The target is a peptidase S24/S26A/S26B/S26C domain-containing protein from Bacteroides cellulosilyticus, possibly just one domain of it. Its binding site spans strands and adjoining loops, mixing hydrophobic and charged side chains. The binder is a nanobody, and both chains are numbered sequentially, without an antibody numbering scheme.

Target sequence: MAGAFSGDQVVLDYECERFVVPTFKGAEFLISVKGSSMYPKYNSGDIVACKRIPLQDIYFQWNKVYVLDTDQGALIKRVKPGSDKNHILIVSDNTNYDPFELPLSRIYNVALVIGVIRLE

Starting nanobody: EVQLQASGGGLVQAGGSLRLSCAASRSLSSFYSMGWYRQAPGKQRELVASITSDGTTNYPDSVKGRFAISRDNAENTVYLQMNSLKPEDTAVYYCNTKTFFGEEFWGQGTQVTVSS

Predicted complex (target, then binder):
């Protein structure tokens, strides 16, 4: 069902519901932003459009925002190069939050954030 | 893989209360939703309570006002408080989680039996 529509609209899953939205190239699902760690880039309650990245083929685009499914929770963060090839640096756009390194071995799923929907 | 360990079931008289616990092997912040389902013999499994990551709860009318879902992030545990129990609440109760990536995990059931 997902991706069956043509034109400038696509059906995306959001929290077990289906939404018809303008086409974001490559978007596959939507997630709500929770918390303030990506302020001012994202506000709590924003909806981000996500593209899954297979772990087997993982090649991070540095300085982009990702959703990371980890053993310590799901994160929406900017990703920068880590200290070696087995680590990435997790950066909050809100400077009140300190960056930290994350081993790739603790990541279960990855999605690239490619768009945002903000309601007023 | 996520492991969910449900406990707290038992035999209780009508009008009584029970509290079910579901301990998760990952941080509860990994999950978009957490919930409890029940299944009586010969019946379909049905949702009885859910809580989403933002704290929003949902209950079917059959249990609304009697059941309350909650969570303890420090203990990685989801609870179902069941009050004013009725014989029709007799079922095997299962906890369930879904990740933000759509993966779904189920615990082992715990039997709840409400005698009249």
């Amino acid at each position: 069902m997902a991706g069956a529509f043509s034109g400038d609209q696509v059906v995306l899953d959001y929290e077990c519901e289906r939404f018809v939205v303008p086409t974001f190239k490559g978007a596959e699902f939507l997630i709500s932003v929770k918390g303030s760690s990506m302020y001012p880039k994202y506000n709590s309650g924003d909806i981000v459009a996500c593209k899954r990245i297979p772990l087997q083929d993982i090649y991070f685009q540095w300085n982009k925002v990702y959703v990371l499914d980890t053993d310590q929770g799901a994160l929406i963060k900017r990703v920068k190069p880590g200290s070696d090839k087995n680590h990435i640096l997790i950066v909050s756009d809100n400077t009140n939050y300190d960056p930290f390194e994350l081993p790739l071995s603790r990541i279960y799923n990855v999605a690239l954030v490619i768009g945002v929907i903000r309601l007023e | 893989e996520v492991q969910l360990q449900a406990s707290g079931g038992g035999l209780v008289q009508a009008g009584g209360s029970l509290r079910l616990s579901c301990a998760a092997s990952r941080s509860l912040s990994s999950f978009y939703s957490m919930g409890w389902y029940r299944q009586a013999p010969g019946k379909q499994r049905e949702l009885v309570a859910s809580i989403t990551s933002d704290g929003t709860t949902n209950y079917p009318d059959s249990v609304k006002g009697r059941f309350a879902i909650s969570r303890d992030n420090a203990e990685n545990t989801v609870y179902l408080q069941m009050n004013s129990l009725k014989p029709e609440d007799t079922a095997v109760y299962y906890c369930n989680t879904k990740t933000f990536f759509g993966e779904e995990f189920w615990g082992q059931g715990t039997q709840v039996t409400v005698s009249s």

At the outset, the binder's CDR1 lies along the target's stretch from Asp69 to Ala74, while CDR3 rests on strand residues including Phe29, Ile31 and Val67. Each trial mutates the baseline, the best design so far. All structures and binding effects here are computed, not measured.

## Trial 1

With R26S, F100H and F101V, predicted affinity falls below the baseline. In CDR1, Arg26 forms a salt bridge with target Asp69 and leans on Tyr108, which serine is too short to reproduce. In CDR3, Phe100 covers target Ile31 and Ala74, and Phe101 covers a patch including Phe29, Val67 and Val110. The variant cannot be placed reliably, but lost charge and hydrophobic bulk are both plausible causes.

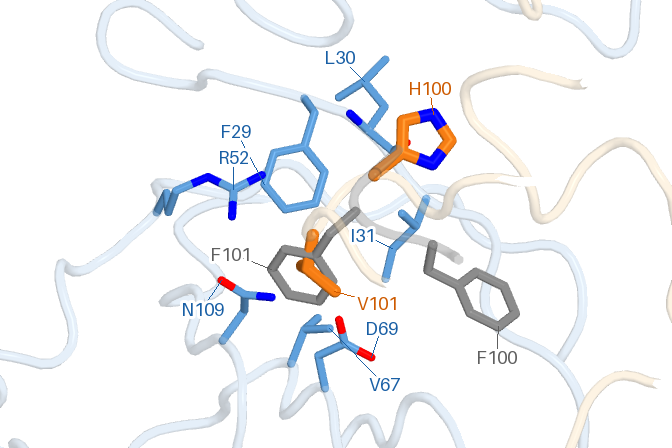
F101V and F100H near target Phe29, Ile31 and Val67, with old side chains gray, new ones orange and target residues blue. Here and below, any dashes link polar atoms that lie close in one sampled model; the discussion ignores those that don't recur across predictions.

## Trial 2

Following R26Q, S30Q and F101V, the modelled complex is less stable, and its geometry is uncertain. Glutamine at 26 lacks the charge to pair with target Asp69. At 30, it may be too long to copy serine's hydrogen bonds to the backbone of target Thr70 and Gly73. Valine again shrinks position 101.

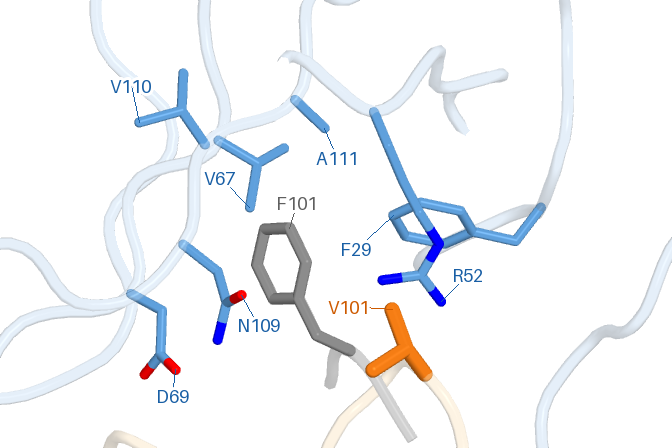
F101V, overlaid on the earlier pose, near target Phe29, Val67 and Val110.

## Trial 3

In predicted binding, the S27Y, Y32G, F100M variant is impaired. Binder Ser27 sits against target Gln72, where tyrosine may be crowded. Glycine removes the binder ring resting on target Glu15, and methionine puts a flexible chain where a rigid ring meets target Ile31. No clear pose emerges to separate these possibilities.

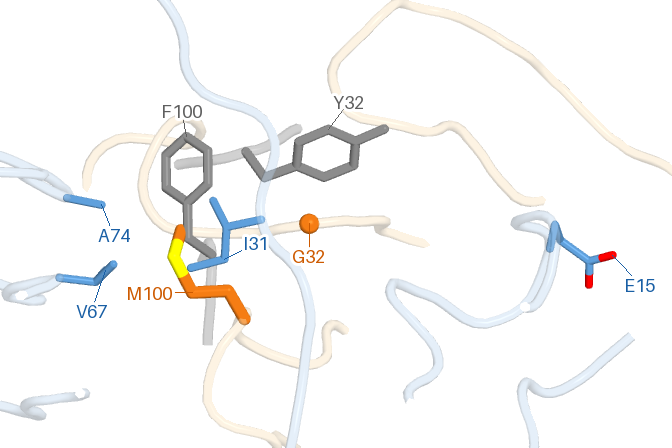
F100M and Y32G with target Glu15, Ile31 and Ala74.

## Trial 4

R26G with F100I brings an expected loss in affinity and no dependable placement. Glycine removes the side chain that pairs with target Asp69. Isoleucine keeps position 100 hydrophobic, but its branched shape may cover target Ile31 and Ala74 less well.

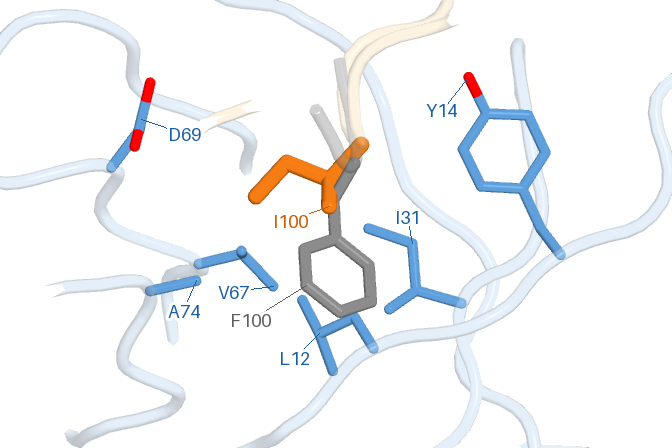
F100I near target Ile31, Val67 and Ala74.

## Trial 5

The computed verdict on Y32N, M34A and K98E is worsened binding, with the pose unresolved. Binder Tyr32 loses the ring that lies on target Glu15. Binder Met34 has no consistent target contact and Lys98 only grazes target Cys16, so their contacts explain little.

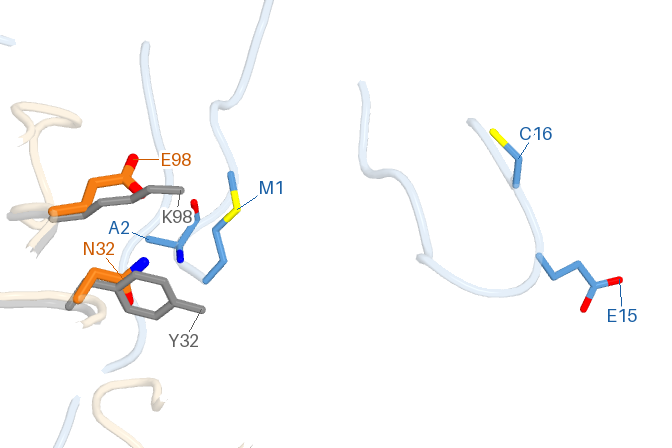
Y32N and K98E with target Glu15 and Cys16.

## Trial 6

R26Q with S29I lowers predicted affinity and leaves the binder's position in doubt. The salt bridge to target Asp69 is again forfeited. Binder Ser29 bonds to target Ala74 backbone to backbone, which isoleucine could also do, though its bulk might hinder the approach.

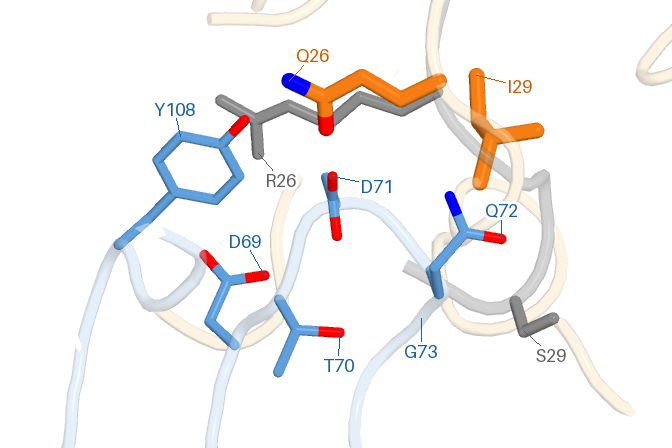
R26Q and S29I, overlaid on the earlier pose, along target Asp69 to Gly73 and Tyr108.

## Trial 7

After R26Y and S30Q, the complex is predicted to be less stable, with no settled arrangement. Tyrosine at 26 could pack against target Tyr108 but cannot supply a positive charge for Asp69. Glutamine at 30 may again overshoot the target backbone at Thr70 and Gly73.

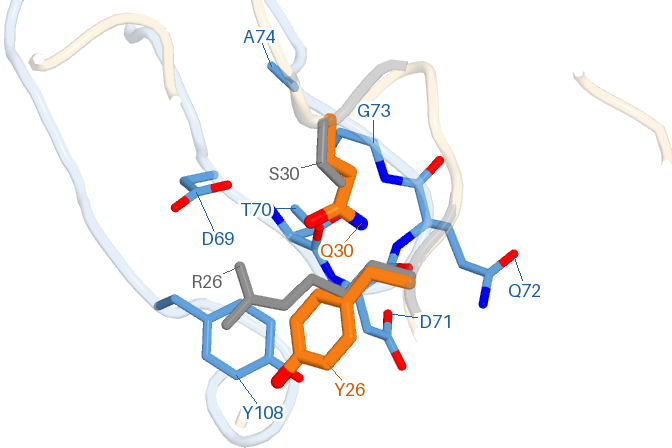
S30Q and R26Y, overlaid on the earlier pose, near target Asp69, Thr70, Gly73 and Tyr108.

## Trial 8

The K98I variant is impaired in modelled binding and cannot be docked with confidence. The slight contact between binder Lys98 and target Cys16 does not explain this. Since K98E also belongs to a losing variant, lysine may support CDR3 indirectly.

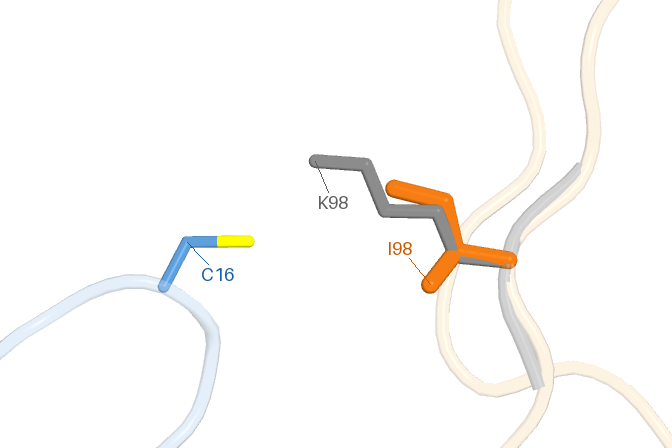
K98I, overlaid on the earlier pose, beside target Cys16.

## Trial 9

F100V, F101Y and E103T together give a predicted loss in affinity, without a trustworthy pose. Valine offers target Ile31 less surface, and tyrosine brings a hydroxyl to the largely hydrophobic patch around target Val67. Threonine relieves binder Glu103's repulsion with target Asp69 but may sacrifice its hydrogen bond to Asn109.

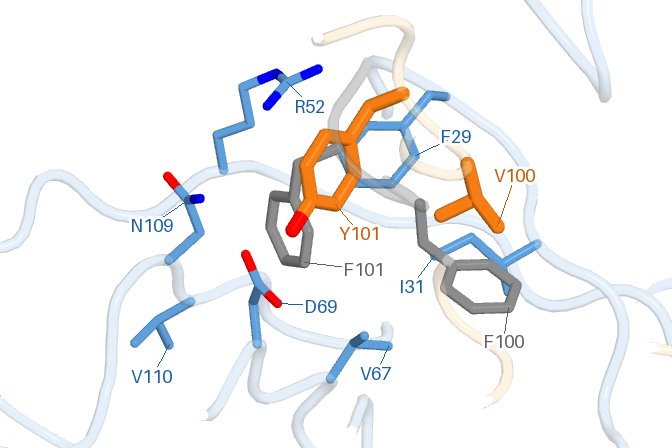
F101Y and F100V, overlaid on the earlier pose, near target Phe29, Ile31 and Val67.

## Trial 10

For F101W and G102L, the modelled verdict is improved binding, and both are carried forward. Trp101 keeps phenylalanine's packing partners and adds a hydrogen bond to the backbone of target Val110. The old backbone bond from 101 to target Arg52 gives way to packing, and Leu102 also rests on that arginine, where glycine made no lasting contact. Broader coverage probably helps, though neither mutation can claim the credit alone.

The pose also shifts. Binder Ser30 trades its bonds to the target's Thr70 and Gly73 backbone for one to Asp69. Binder Ser27 loses its packing on target Gln72, Ser29 gains a bond to target Ala74's backbone, and Phe100 reaches target Phe29.

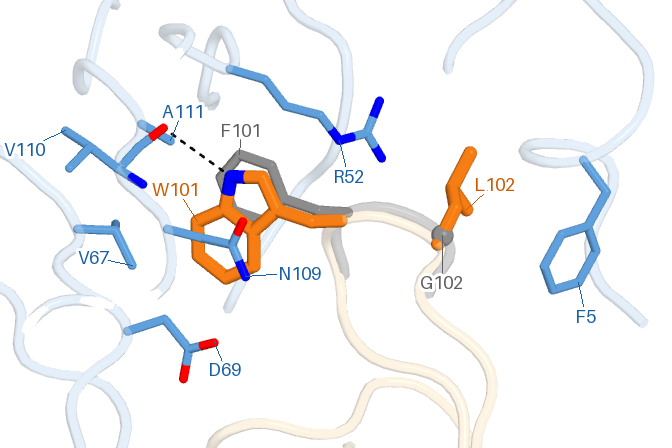
F101W and G102L, with the old binder overlaid on the new pose, near target Arg52, Val67 and Val110.

## Trial 11

T52Y, D54Q and F100W raise predicted affinity and join the baseline. In CDR2, Tyr52 packs against target Glu15 and Cys16, which threonine did not steadily reach, and binder Thr56 now meets Cys16 too. Gln54 exchanges aspartate's packing on target Tyr14 for contact with Glu15 and Ser32, including a backbone hydrogen bond to Glu15. Removing a negative charge beside that glutamate may help.

In CDR3, Trp100 retains the packing on target Phe29 and Ile31 and a backbone bond to Arg52, while adding a hydrogen bond to Leu30's backbone. The gain belongs to the mutations as a set.

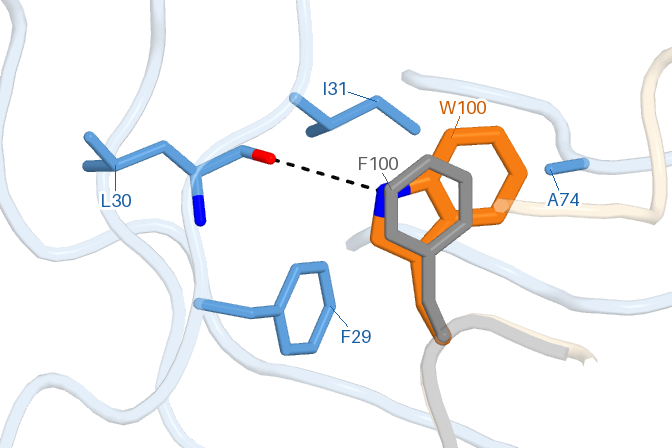
F100W with target Phe29, Leu30, Ile31 and Ala74.

## Trial 12

Following Y52K and E103L, the complex is predicted to be far less stable, and no firm pose remains. Lysine might seem suited to target Glu15, but it lacks the ring that covers Glu15 and Cys16. Leucine at 103 removes the repulsion with target Asp69, along with the side chain's ability to bond to Asn109.

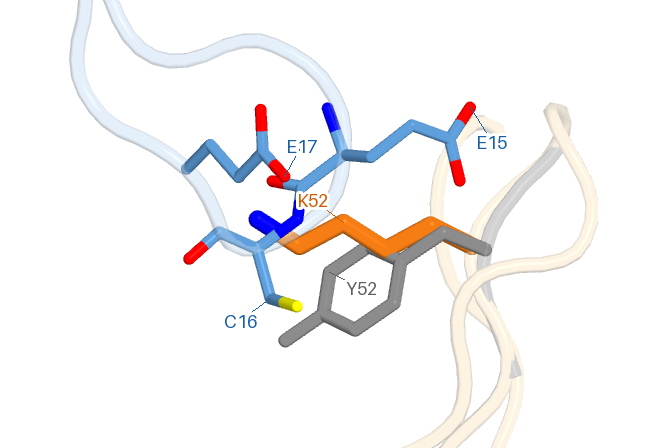
Y52K, overlaid on the earlier pose, near target Glu15, Cys16 and Glu17.

## Trial 13

Expected binding is badly impaired in the S53G, W101L variant, whose placement is unclear. Binder Ser53 bonds to target Glu15 through both backbone and side chain, and glycine has no hydroxyl. Leucine at 101 can neither match tryptophan's spread nor replace its bond to the target's Val110 backbone.

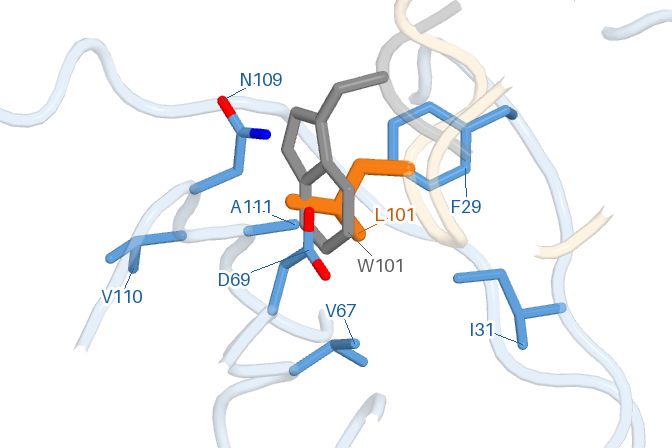
W101L near target Val67, Asn109, Val110 and Ala111.

## Trial 14

Y52K, W101I and L102S produce a large loss in computed affinity. The rings facing target Glu15 and Val67 both disappear, and serine has little surface to offer target Arg52. Reduced packing is a reasonable inference, although no reliable structure confirms it.

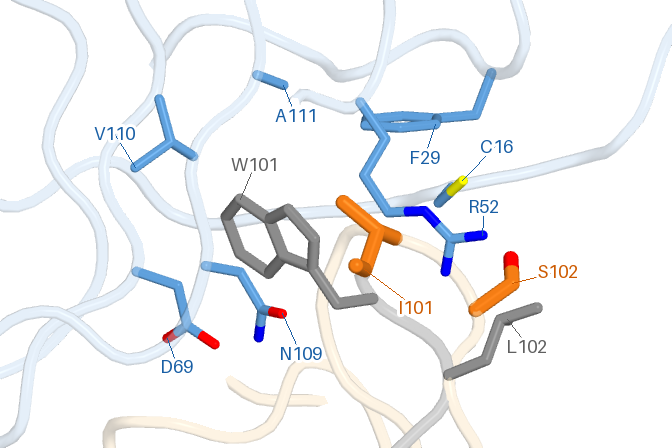
W101I and L102S near target Arg52, Asn109 and Val110.

## Trial 15

The predicted verdict on S27G is improved binding, so it enters the baseline. Binder Ser27 only brushes target Asp71, Gln72 and Gly73, whereas Gly27 forms a backbone-to-backbone hydrogen bond with Asp71. Binder Arg26 also gains packing on target Asp69, though Trp100 loses its bond to target Leu30. Glycine's small size and flexibility probably let the loops draw closer, consistent with the losing tyrosine variant in trial 3.

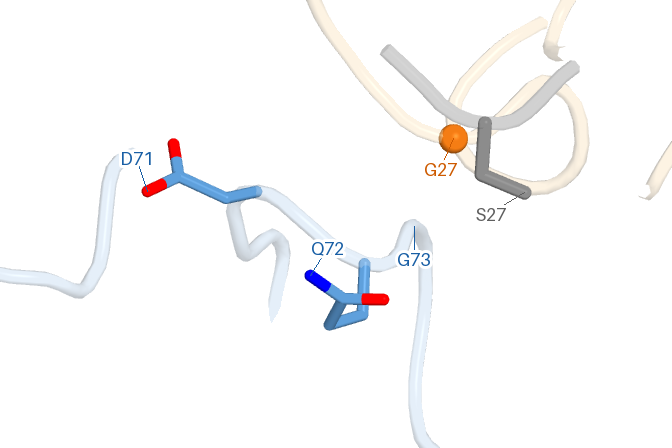
S27G beside target Asp71, Gln72 and Gly73.

## Trial 16

With S29H, Y52E and T56S, predicted affinity drops far below the baseline and the pose becomes uncertain. Histidine may not fit where binder Ser29 bonds to the backbone of target Ala74. Glutamate at 52 replaces a packing ring with a negative charge near target Glu15. Binder Thr56 is only marginally in contact, so its role is unclear.

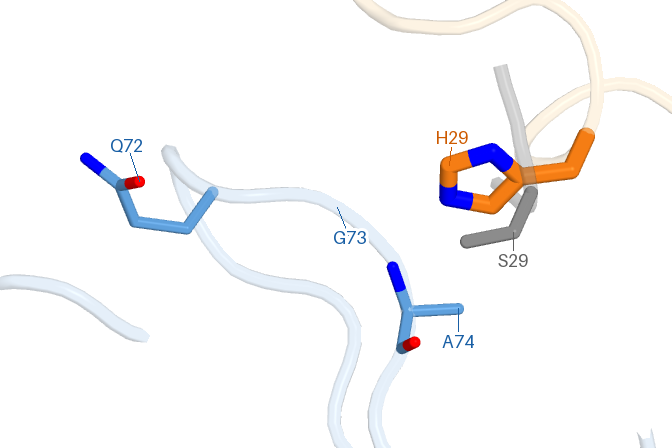
S29H near target Gln72, Gly73 and Ala74.

## Trial 17

After S53K, W100F and L102M, the modelled complex is much less stable and lacks a convincing pose. Lysine removes the hydroxyl that bonds to target Glu15 and brings positive charge near target Lys34. Methionine may sit differently on target Arg52. Phenylalanine at 100 served earlier baselines, so that reversion need not be the cause.

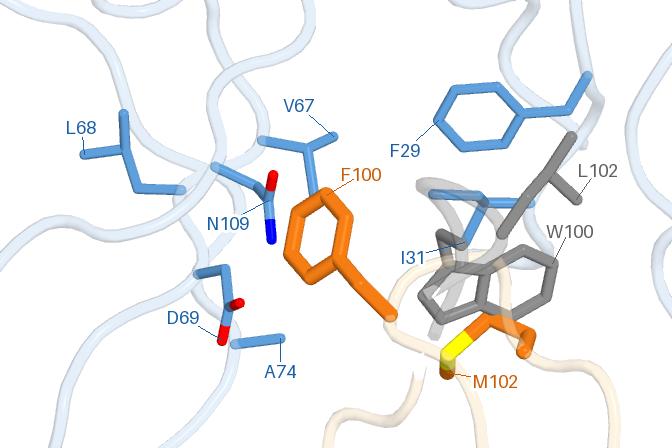
W100F and L102M with target Phe29, Ile31 and Val67.

## Trial 18

Predicted binding of the R26V variant is severely impaired, with no credible placement. Binder Arg26 lies against target Asp69, Asp71 and Tyr108 and forms a salt bridge with Asp69. Valine has neither the reach nor the charge. This lone mutation isolates the arginine's importance and suggests that its removal contributed to the earlier losses.

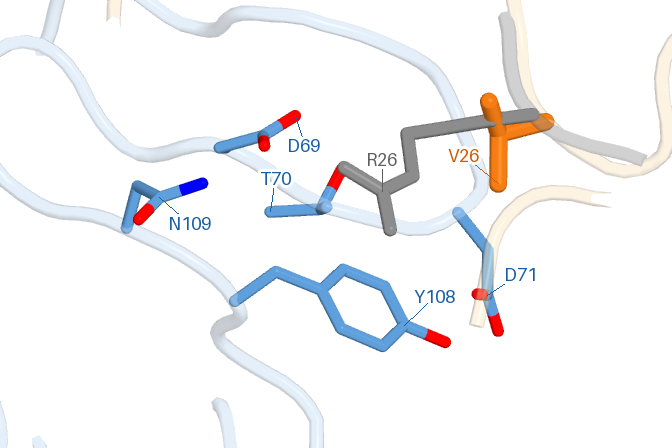
R26V, overlaid on the earlier pose, near target Asp69, Asp71 and Tyr108.

## The resulting design

The best design is the baseline from trial 15, carrying S27G, T52Y, D54Q, F100W, F101W and G102L. It is predicted to bind far better than the starting nanobody, with moderate confidence in the interface.

Final nanobody: EVQLQASGGGLVQAGGSLRLSCAASRGLSSFYSMGWYRQAPGKQRELVASIYSQGTTNYPDSVKGRFAISRDNAENTVYLQMNSLKPEDTAVYYCNTKTWWLEEFWGQGTQVTVSS

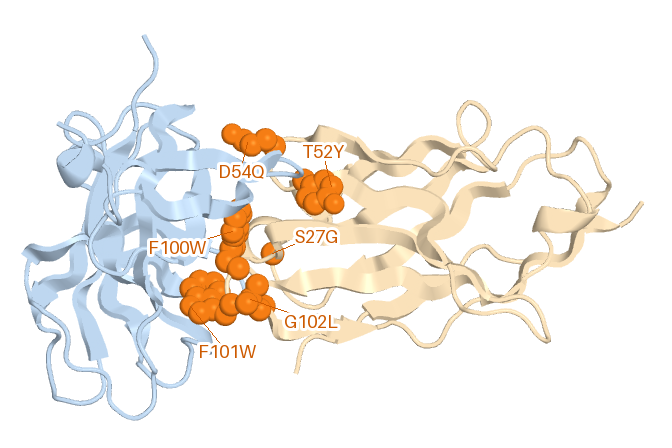
The whole final complex, with the target pale blue, the binder pale orange and side chains that differ from the start as orange spheres.

## What this target wants from a binder

In CDR1, the predictions favor arginine at 26 for target Asp69 and glycine at 27 for a close backbone approach to Asp71. Both are supported by single mutations, as is keeping binder Lys98, whose role is unexplained. The other preferences rest on combined mutations and are less certain.

In CDR3, they favor tryptophan at 100 over target Phe29 and Ile31, tryptophan at 101 over Val67 and Val110, and leucine at 102 against target Arg52. Around target Glu15, they favor tyrosines at binder positions 32 and 52, serine at 53 and neutral glutamine at 54, which in the final model hydrogen-bonds to target Tyr14, Ser32 and Lys34. Small serines at binder positions 29 and 30 suit target Ala74 and Asp69.

The predictions discourage removing Arg26, enlarging positions 27, 29 or 30, shrinking the CDR3 rings, and placing either charge at binder position 52. Like charges remain between binder Glu103 and target Asp69, and between binder Arg71 and target Lys34. Relieving them is no assured gain: both variants replacing Glu103 fare worse in the models, and binder Arg71 is untested.